A binder for this site on a bacterial UpxY family transcription antiterminator had to cover a patch of aromatic rings and the greasy face of a neighbouring helix, while accommodating the polar and charged groups around them. The problem was to bury hydrocarbon snugly without depriving those groups of water or partners. All structures and binding effects described here were computed, not measured.

Target sequence: MFEDLKKQNVSRLMEQGNKIEQKRYWYALYTRPRFEKKVDLQLKELDIQTFLPIRTVTKYWSDRKKKIDEPLFPSYLFVYANSKEQYLTFQTYGSVRLVSFNGTPTRIPDEQIHAVRRVLESGYTPIVNHYFVKGDEVEIVSGPLVGIKGLVIEHRGSNHFSVFISGIRQAVAVNIEAHNIKLIAR

Starting binder sequence: MFKEFLEFIMKMKDPGLAVITALAYIGEIENREEMYKLIEEMAKKYPDNEALQLLYEIVKEVQ

Structure prediction before any mutation:
Amino acid sequence: MFEDLKKQNVSRLMEQGNKIEQKRYWYALYTRPRFEKKVDLQLKELDIQTFLPIRTVTKYWSDRKKKIDEPLFPSYLFVYANSKEQYLTFQTYGSVRLVSFNGTPTRIPDEQIHAVRRVLESGYTPIVNHYFVKGDEVEIVSGPLVGIKGLVIEHRGSNHFSVFISGIRQAVAVNIEAHNIKLIAR
Amino acid sequence: MFKEFLEFIMKMKDPGLAVITALAYIGEIENREEMYKLIEEMAKKYPDNEALQLLYEIVKEVQ
């Protein structure tokens, strides 16, 4: 009798644990670079709800514009998953891990995911839509250095370039935002 | 505390992870309005920081 009651209690606790594990939350899944779309498709084939936010950026190549679709968060996509579905994400080719803190996958609030969707729907475009390479001759188009020409020497970050400005006997490299310069020669 | 957290976020080399980390952190706090106002202030102070700019745009759509 007591051993039967003890086994019944364990079975009940396992059943309650399974019900708790059925709740779904948003998580971020880290993927191999450029595998976001491939992982997204595999997850959808497993009937896992996903959100891969894709933005369209305009790249400038000499006299041409080219629109390129790229992930808003490179190497990441969002998955709406319970515990069993979290396990299934590891079966996709190109997935690496769920974003976790202290060994626990980190939940992202639903409203934040909805906000990301609305940002994309508003036509969000990064300020930096220009592609500059080392050696490009550029002109500063705003700020206190407007009208001064220089050479791109380094890409410092997503929006920033080091531009070499040859002044009188004091050549200076400055860090300038991409939207404050324009290409004049390659 | 929140300012120190955002200073950490803006220094992260992976802007995607920075924004994701911030969004997840907001889910764990009760005084989200204070955090939203600080995000706005920091994004305006550091207009060149990609993670803060995207984070601010997202926060505006929550409200």

The 63-residue binder engaged the site mainly through its second and fourth helices. Each step applied substitutions to the template, the best design up to that point, and was compared with it.

## Step 1: Positions 16 and 62

The binder received p.Gly16Met and p.Val62Tyr, where Gly16 had grazed target Phe73 and Val62 the helix spanning target Glu111 to Arg118. Predicted binding was about unchanged, and the template stayed. Met16 lay against target Phe73, Pro74 and Tyr76, while Tyr62 hydrogen-bonded to target Gln112. Binder residues 17, 21 and 24 lost contacts, perhaps cancelling those gains.

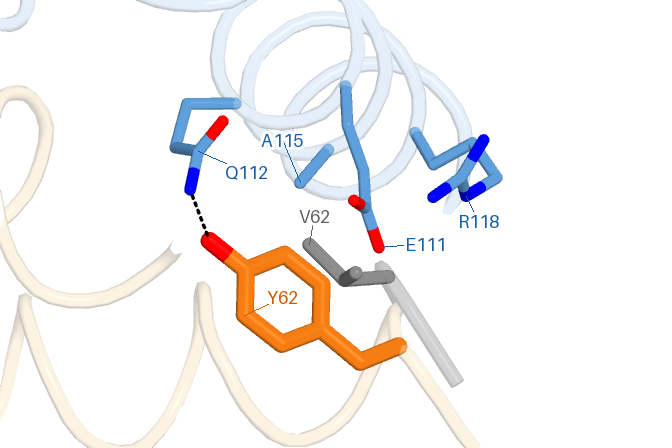
The substitution p.Val62Tyr beside target Glu111, Gln112, Ala115 and Arg118, with the old side chain gray, the new one orange and target residues blue. Only one of the repeated predictions is pictured each time, with dashes for its possible hydrogen bonds; a bond that most other predictions lack is treated as absent in the text.

## Step 2: Positions 17 and 50

Here p.Leu17Ile changed a residue resting on target Tyr76 and Val99, and p.Glu50Ile one that brushed target Ser158. The calculation suggested poorer binding. No reliable bound arrangement emerged, leaving the cause open, although isoleucine's early branch generally suits helices less well than leucine's shape.

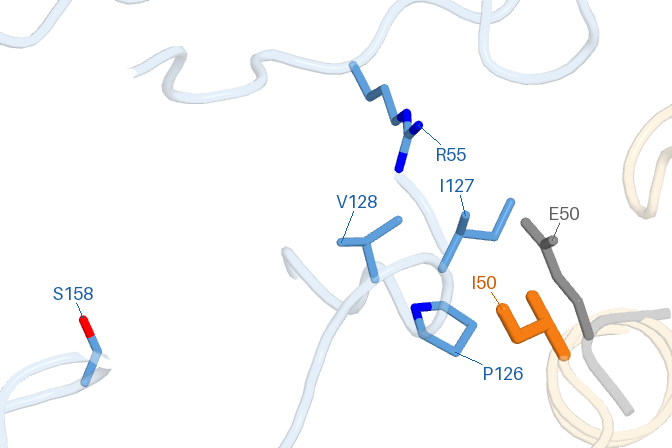
The substitution p.Glu50Ile near target Ile127, Val128 and Ser158.

## Step 3: Positions 20, 54 and 58

This step combined p.Ile20Asn, p.Leu54Ile and p.Ile58Met. Binder Ile20 had nestled among target Ala28, Phe73, Tyr76 and Phe78; Leu54 had met target Leu72, Phe73 and Tyr124, and Ile58 target Val116 and Val119. Predicted affinity fell sharply, and the complex could not be modelled with confidence. Burying a polar amide among aromatic rings was a plausible cost, though three contacts changed together.

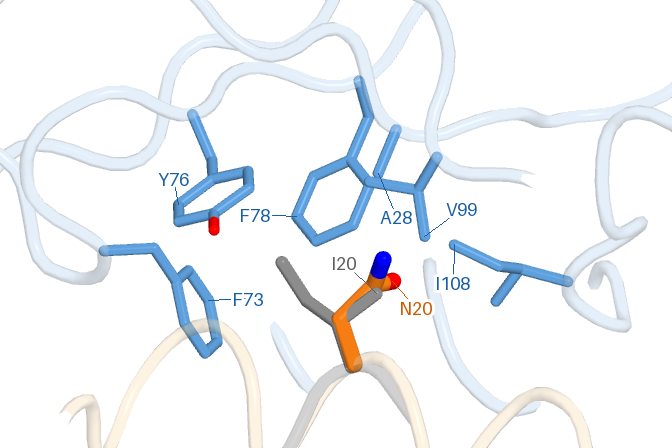
The substitution p.Ile20Asn, overlaid on the template's pose, among target Ala28, Phe73, Tyr76 and Phe78.

## Step 4: Positions 50 and 54

The substitutions p.Glu50Thr and p.Leu54Trp altered the light touch on target Ser158 and the contact with target Leu72, Phe73 and Tyr124, respectively. Modelled binding was greatly diminished, with no dependable placement. The space occupied by binder Leu54 may have been shape-selective, and too tight for an indole.

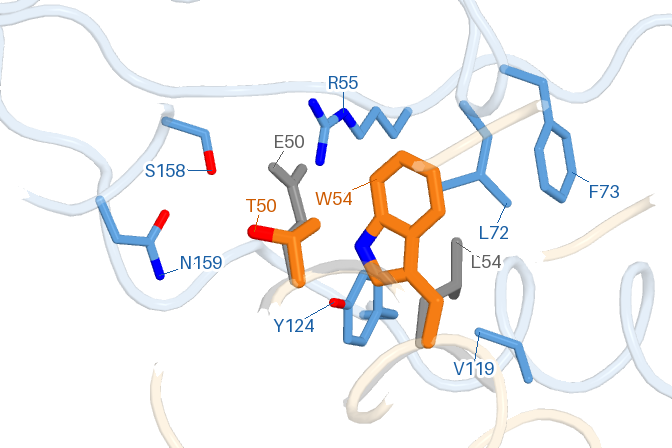
The substitutions p.Leu54Trp and p.Glu50Thr, overlaid on the template's pose, near target Leu72, Phe73, Tyr124 and Ser158.

## Step 5: Positions 17, 20 and 57

Next, p.Leu17Ile and p.Ile20Val changed two residues flanking target Tyr76, while p.Glu57Asn changed one lying on target Tyr124. The predicted association was weaker than the template's, and its geometry uncertain. Valine, one carbon shorter, may have underfilled the aromatic pocket, but its effect was not isolated.

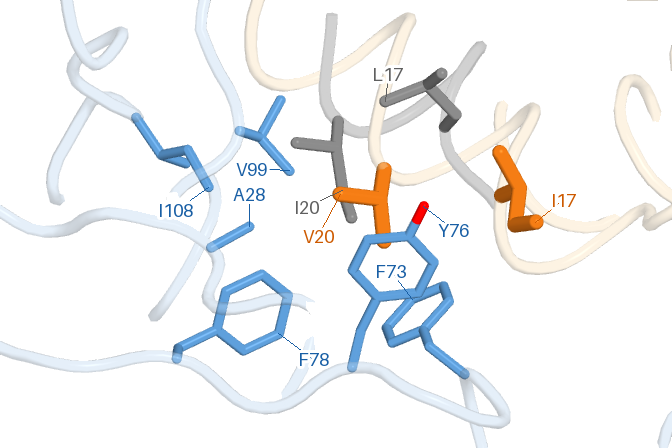
The substitutions p.Ile20Val and p.Leu17Ile near target Phe73, Tyr76, Phe78 and Val99.

## Step 6: Positions 27, 50, 58 and 61

This variant carried p.Gly27Val, p.Glu50Lys, p.Ile58Leu and p.Glu61Lys. Binder Gly27 and Glu50 had skimmed target Pro109 and Ser158, Ile58 had covered target Val116 and Val119, and Glu61 had formed a salt bridge with target Arg118. The set markedly worsened predicted binding and yielded no trustworthy complex. Lysine facing arginine could have introduced repulsion, among other possible costs.

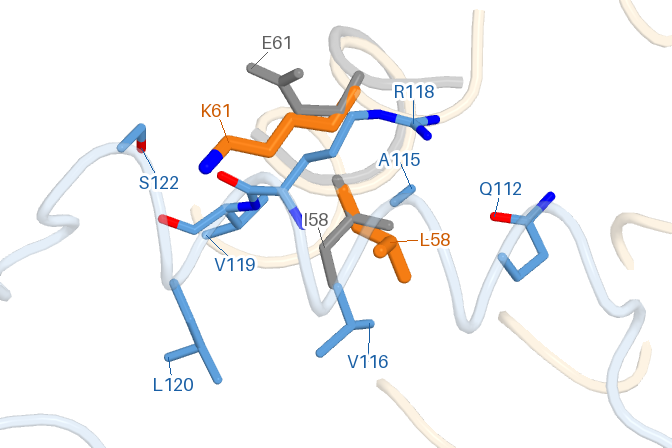
The substitutions p.Ile58Leu and p.Glu61Lys, overlaid on the template's pose, near target Val116, Arg118 and Val119.

## Step 7: Positions 20 and 26

With p.Ile20Trp at the aromatic pocket came p.Ile26Leu, at a residue just reaching target Gln112. Computation pointed to much poorer binding, without settling on a pose. Tryptophan probably overfilled the pocket, suggesting that hydrophobic character alone was insufficient.

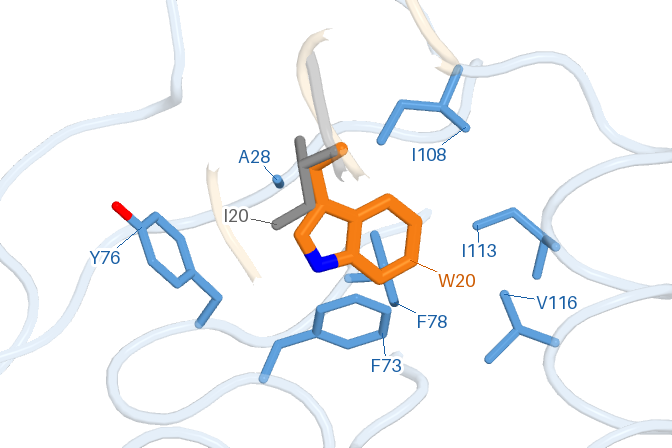
The substitution p.Ile20Trp, overlaid on the template's pose, among target Ala28, Phe73, Tyr76 and Phe78.

## Step 8: Positions 21 and 61

The pair p.Thr21Leu and p.Glu61Ala replaced a residue touching target Phe101 and the glutamate that met target Ala115, Arg118 and Val119. Predicted affinity increased, and the variant became the template. Leu21 retained the Phe101 contact, and binder Ile20 reached target Val99. Ala61 kept a backbone hydrogen bond to Arg118 without the salt bridge, which thus appeared dispensable. Both new residues favor helices, which may have helped.

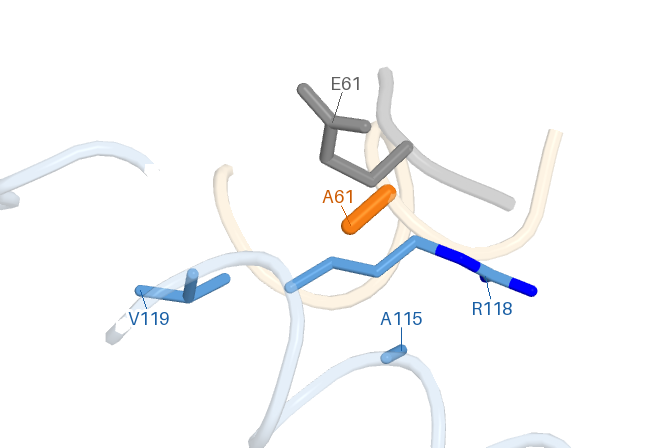
The substitution p.Glu61Ala beside target Ala115, Arg118 and Val119.

## Step 9: Positions 8, 53 and 58

Among p.Phe8Tyr, p.Gln53Trp and p.Ile58Tyr, only the last changed a steady contact, with target Ala115 and Val116. Computed binding was severely diminished, and the binder's position was unresolved. A bulky phenol plausibly fitted poorly against these small aliphatic residues.

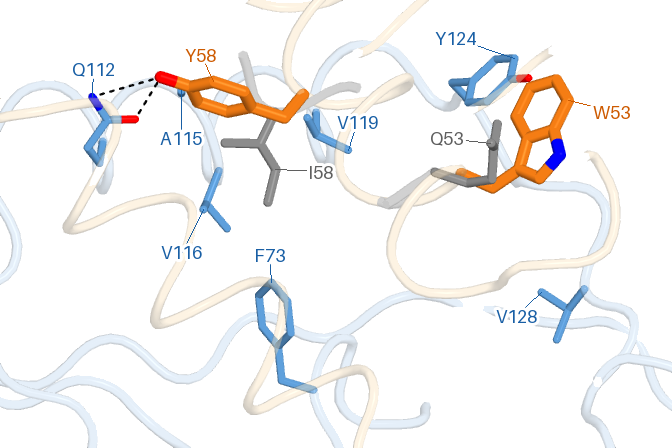
The substitutions p.Ile58Tyr and p.Gln53Trp near target Ala115, Val116 and Tyr124.

## Step 10: Positions 23, 28 and 49

Here p.Leu23Arg replaced a residue lying against target Gln112, while p.Glu28Asp and p.Asn49Ser affected residues without persistent contacts. The modelled interaction was far weaker than the template's. No convincing complex was obtained, but partly burying a charge at position 23 could have been costly.

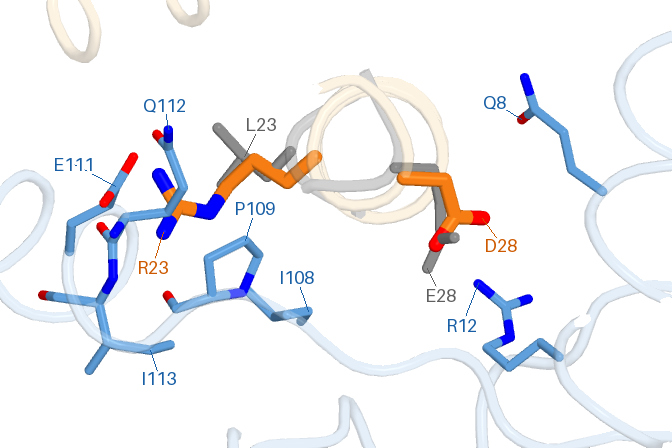
The substitutions p.Leu23Arg and p.Glu28Asp, overlaid on the template's pose, near target Ile108, Pro109 and Gln112.

## Step 11: Positions 5, 14 and 58

This step joined p.Phe5Leu, p.Asp14Leu and p.Ile58Leu. Binder Phe5 had lacked steady contacts, Asp14 had hydrogen-bonded to target Tyr76, and Ile58 had rested on target Ala115 and Val116. Together they worsened predicted binding and left the pose in doubt. Leu14 could not supply the side-chain hydrogen bond, and different branching at position 58 may also have mattered.

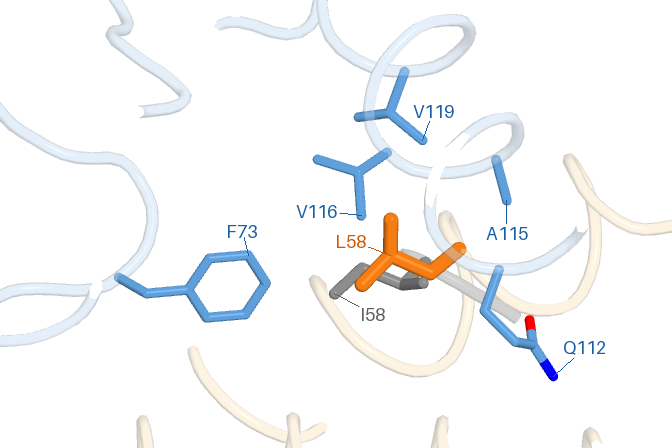
The substitution p.Ile58Leu near target Ala115, Val116 and Val119.

## Step 12: Positions 17 and 62

The substitutions p.Leu17Glu and p.Val62Ala changed residues that had touched target Tyr76 and Val99, and target Ala115, respectively. The calculation suggested better binding, and both were carried forward. Glu17 lay against Tyr76 and hydrogen-bonded to it, as binder Asp14 ceased to. Ala62 met target Glu111, and binder Ala24 gained a backbone hydrogen bond to target Thr106. Glutamate may have suited the tyrosine by offering both methylene groups and an acceptor.

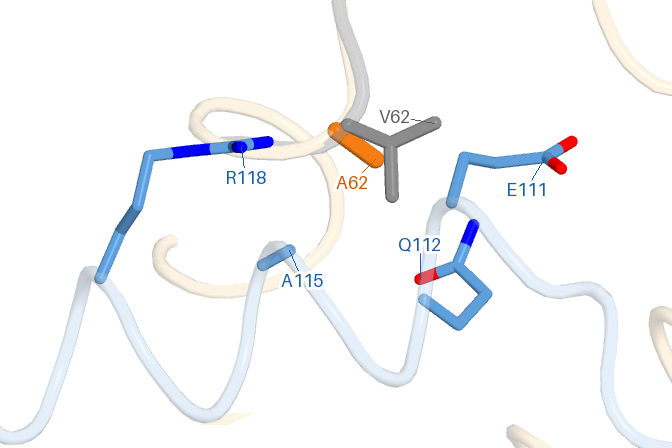
The substitution p.Val62Ala, with the old binder overlaid on the new pose, beside target Glu111, Gln112, Ala115 and Arg118.

## Step 13: Positions 17, 28 and 50

Next came p.Glu17Met, p.Glu28Ser and p.Glu50Asn. In this template, the three glutamates had engaged target Tyr76, target Phe101 and Thr106, and target Ile127, respectively. Predicted affinity decreased. Met17 touched Tyr76 and target Val99 without hydrogen bonding, Ser28 lost its contacts, and Asn50 only brushed the surface. These losses apparently outweighed the restored bond from binder Asp14 to Tyr76.

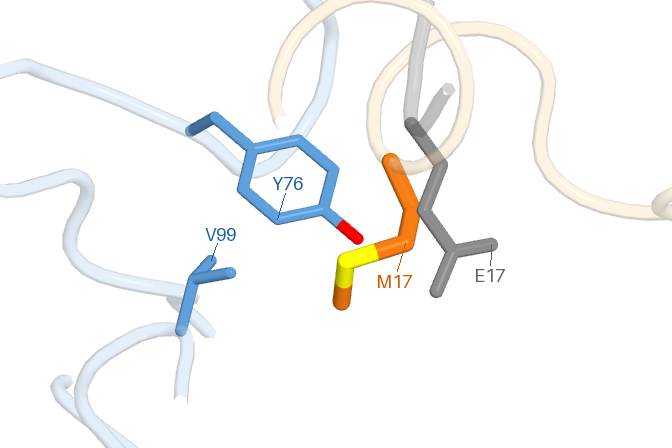
The substitution p.Glu17Met beside target Tyr76 and Val99.

## Step 14: Positions 16, 22 and 26

The binder received p.Gly16Ala, p.Ala22Gly and p.Ile26Val. Its Gly16 had grazed target Phe73 and Ile127, Ala22 had made no steady contact, and Ile26 had met target Pro109. Modelled binding was enhanced, giving a new template. The binder shifted, placing Ala16 against target Phe73 and Tyr76, and Val26 against target Gln112. Binder Asp14 again hydrogen-bonded to Tyr76, while Glu17 traded that role for a salt bridge with target Arg97. The gain may have reflected this whole rearrangement.

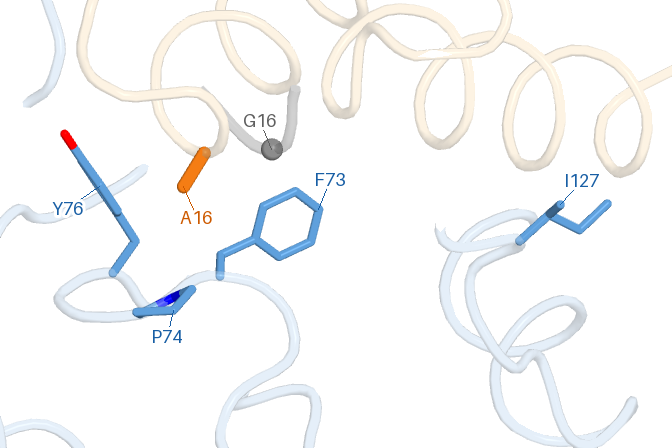
The substitution p.Gly16Ala near target Phe73, Pro74, Tyr76 and Ile127.

## Step 15: Positions 13 and 28

Both p.Lys13Pro and p.Glu28Gln affected residues that now lacked steady target contacts. The predicted interaction was about as strong as in the template, which was retained. Pro13 merely skimmed target His155 and Gln28 found no partner, consistent with peripheral roles.

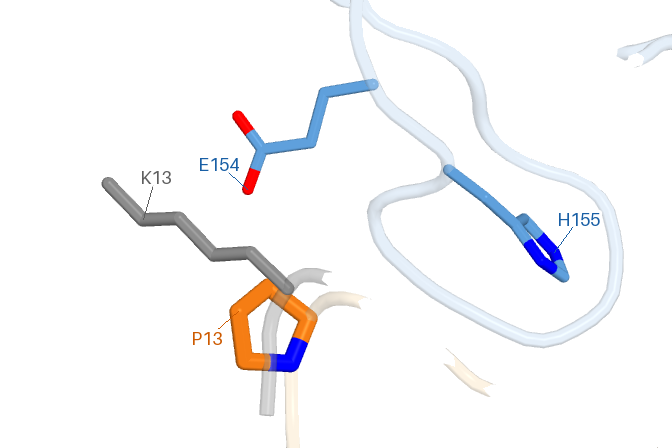
The substitution p.Lys13Pro near target Glu154 and His155.

## Step 16: Positions 17 and 53

Here p.Glu17Val replaced the partner of target Tyr76 and Arg97, and p.Gln53Tyr a residue just touching target Tyr124. The pair worsened predicted binding. Val17 met target Tyr76 and Val99, and Tyr53 lay on target Tyr124 and Ile127. The added hydrophobic contact seemingly failed to repay the lost salt bridge.

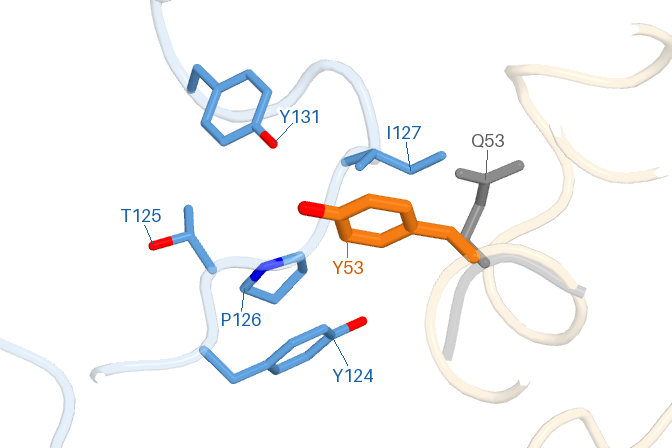
The substitution p.Gln53Tyr near target Tyr124, Pro126 and Ile127.

## Step 17: Positions 11, 35, 57 and 59

This variant combined p.Lys11Arg and p.Met35Phe, at residues without steady contacts, with p.Glu57Ala and p.Val59Thr, at residues that had rested on target Tyr124 and brushed target Gln112, respectively. Computation indicated better binding, and all four entered the template. The new residues kept similar contacts, while binder Tyr36 gained a hydrogen bond to Gln112. Repacking within the binder may have been responsible, but the contacts singled out no substitution.

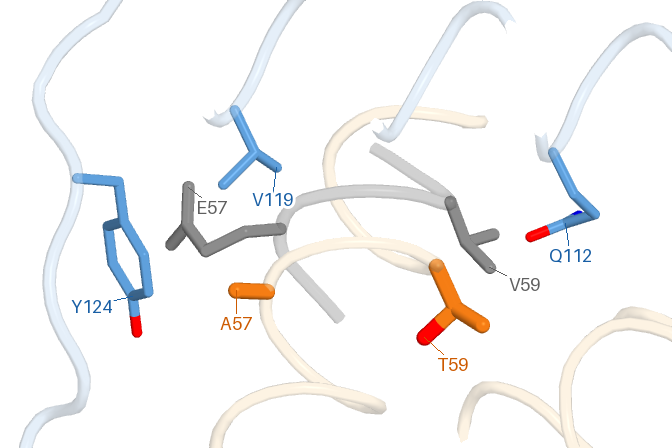
The substitutions p.Glu57Ala and p.Val59Thr near target Gln112, Val119 and Tyr124.

## Step 18: Positions 5, 23, 58 and 62

The substitutions were p.Phe5Ser, p.Leu23Asn, p.Ile58Met and p.Ala62Asp. Binder Phe5 had no steady contact, Leu23 had met target Gln112, Ile58 had covered target Ala115 and Val116, and Ala62 had lain close to target Glu111. Predicted affinity dropped steeply, with no credible pose. Lost hydrophobic packing, a weakened binder core or repulsion between Asp62 and Glu111 could each have contributed.

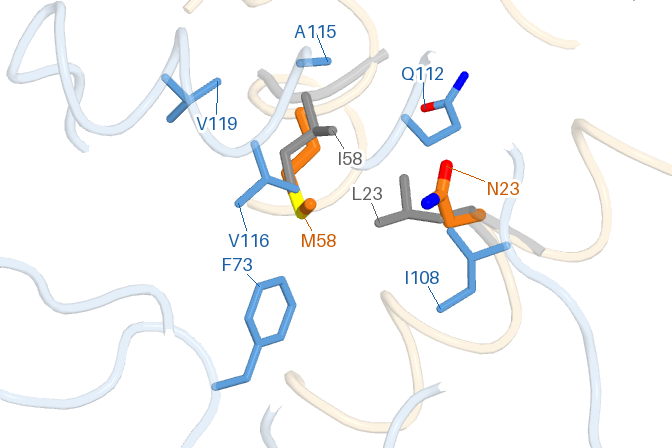
The substitutions p.Ile58Met and p.Leu23Asn, overlaid on the template's pose, near target Gln112, Ala115 and Val116.

## The resulting design

The best design came from step 17 and included the substitutions of steps 8, 12 and 14. It was predicted to bind far better than the starting binder, through a confidently modelled interface.

Final binder sequence: MFKEFLEFIMRMKDPAEAVILGLAYVGEIENREEFYKLIEEMAKKYPDNEALQLLYAITKAAQ

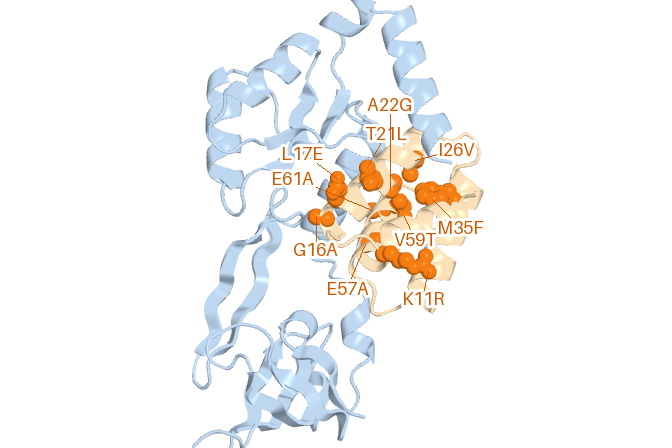
The final complex, with the target pale blue, the binder pale orange and side chains differing from the start as orange spheres.

## What the site asked of a binder

The predictions favored a centre of medium-sized aliphatic residues: binder Ile20 in the aromatic pocket, Leu54 on target Leu72 and Phe73, Ile58 on target Ala115 and Val116, and Leu23 against target Gln112. Every variant altering one of these fared worse, although always with other substitutions present. Binder Val19 and Leu21 extended the hydrophobic surface, and alanine suited the close approaches at positions 16, 24, 57 and 61.

At the rim, the models favored matched polar groups: binder Asp14 with target Tyr76, Glu17 with target Arg97, Arg32 with target Glu111, and Tyr36 with target Gln112. They argued against bulky rings or polar groups in place of the central aliphatic residues, against exchanging Glu17 for a hydrophobic residue, and, more tentatively, against like charges facing target Glu111 or Arg118.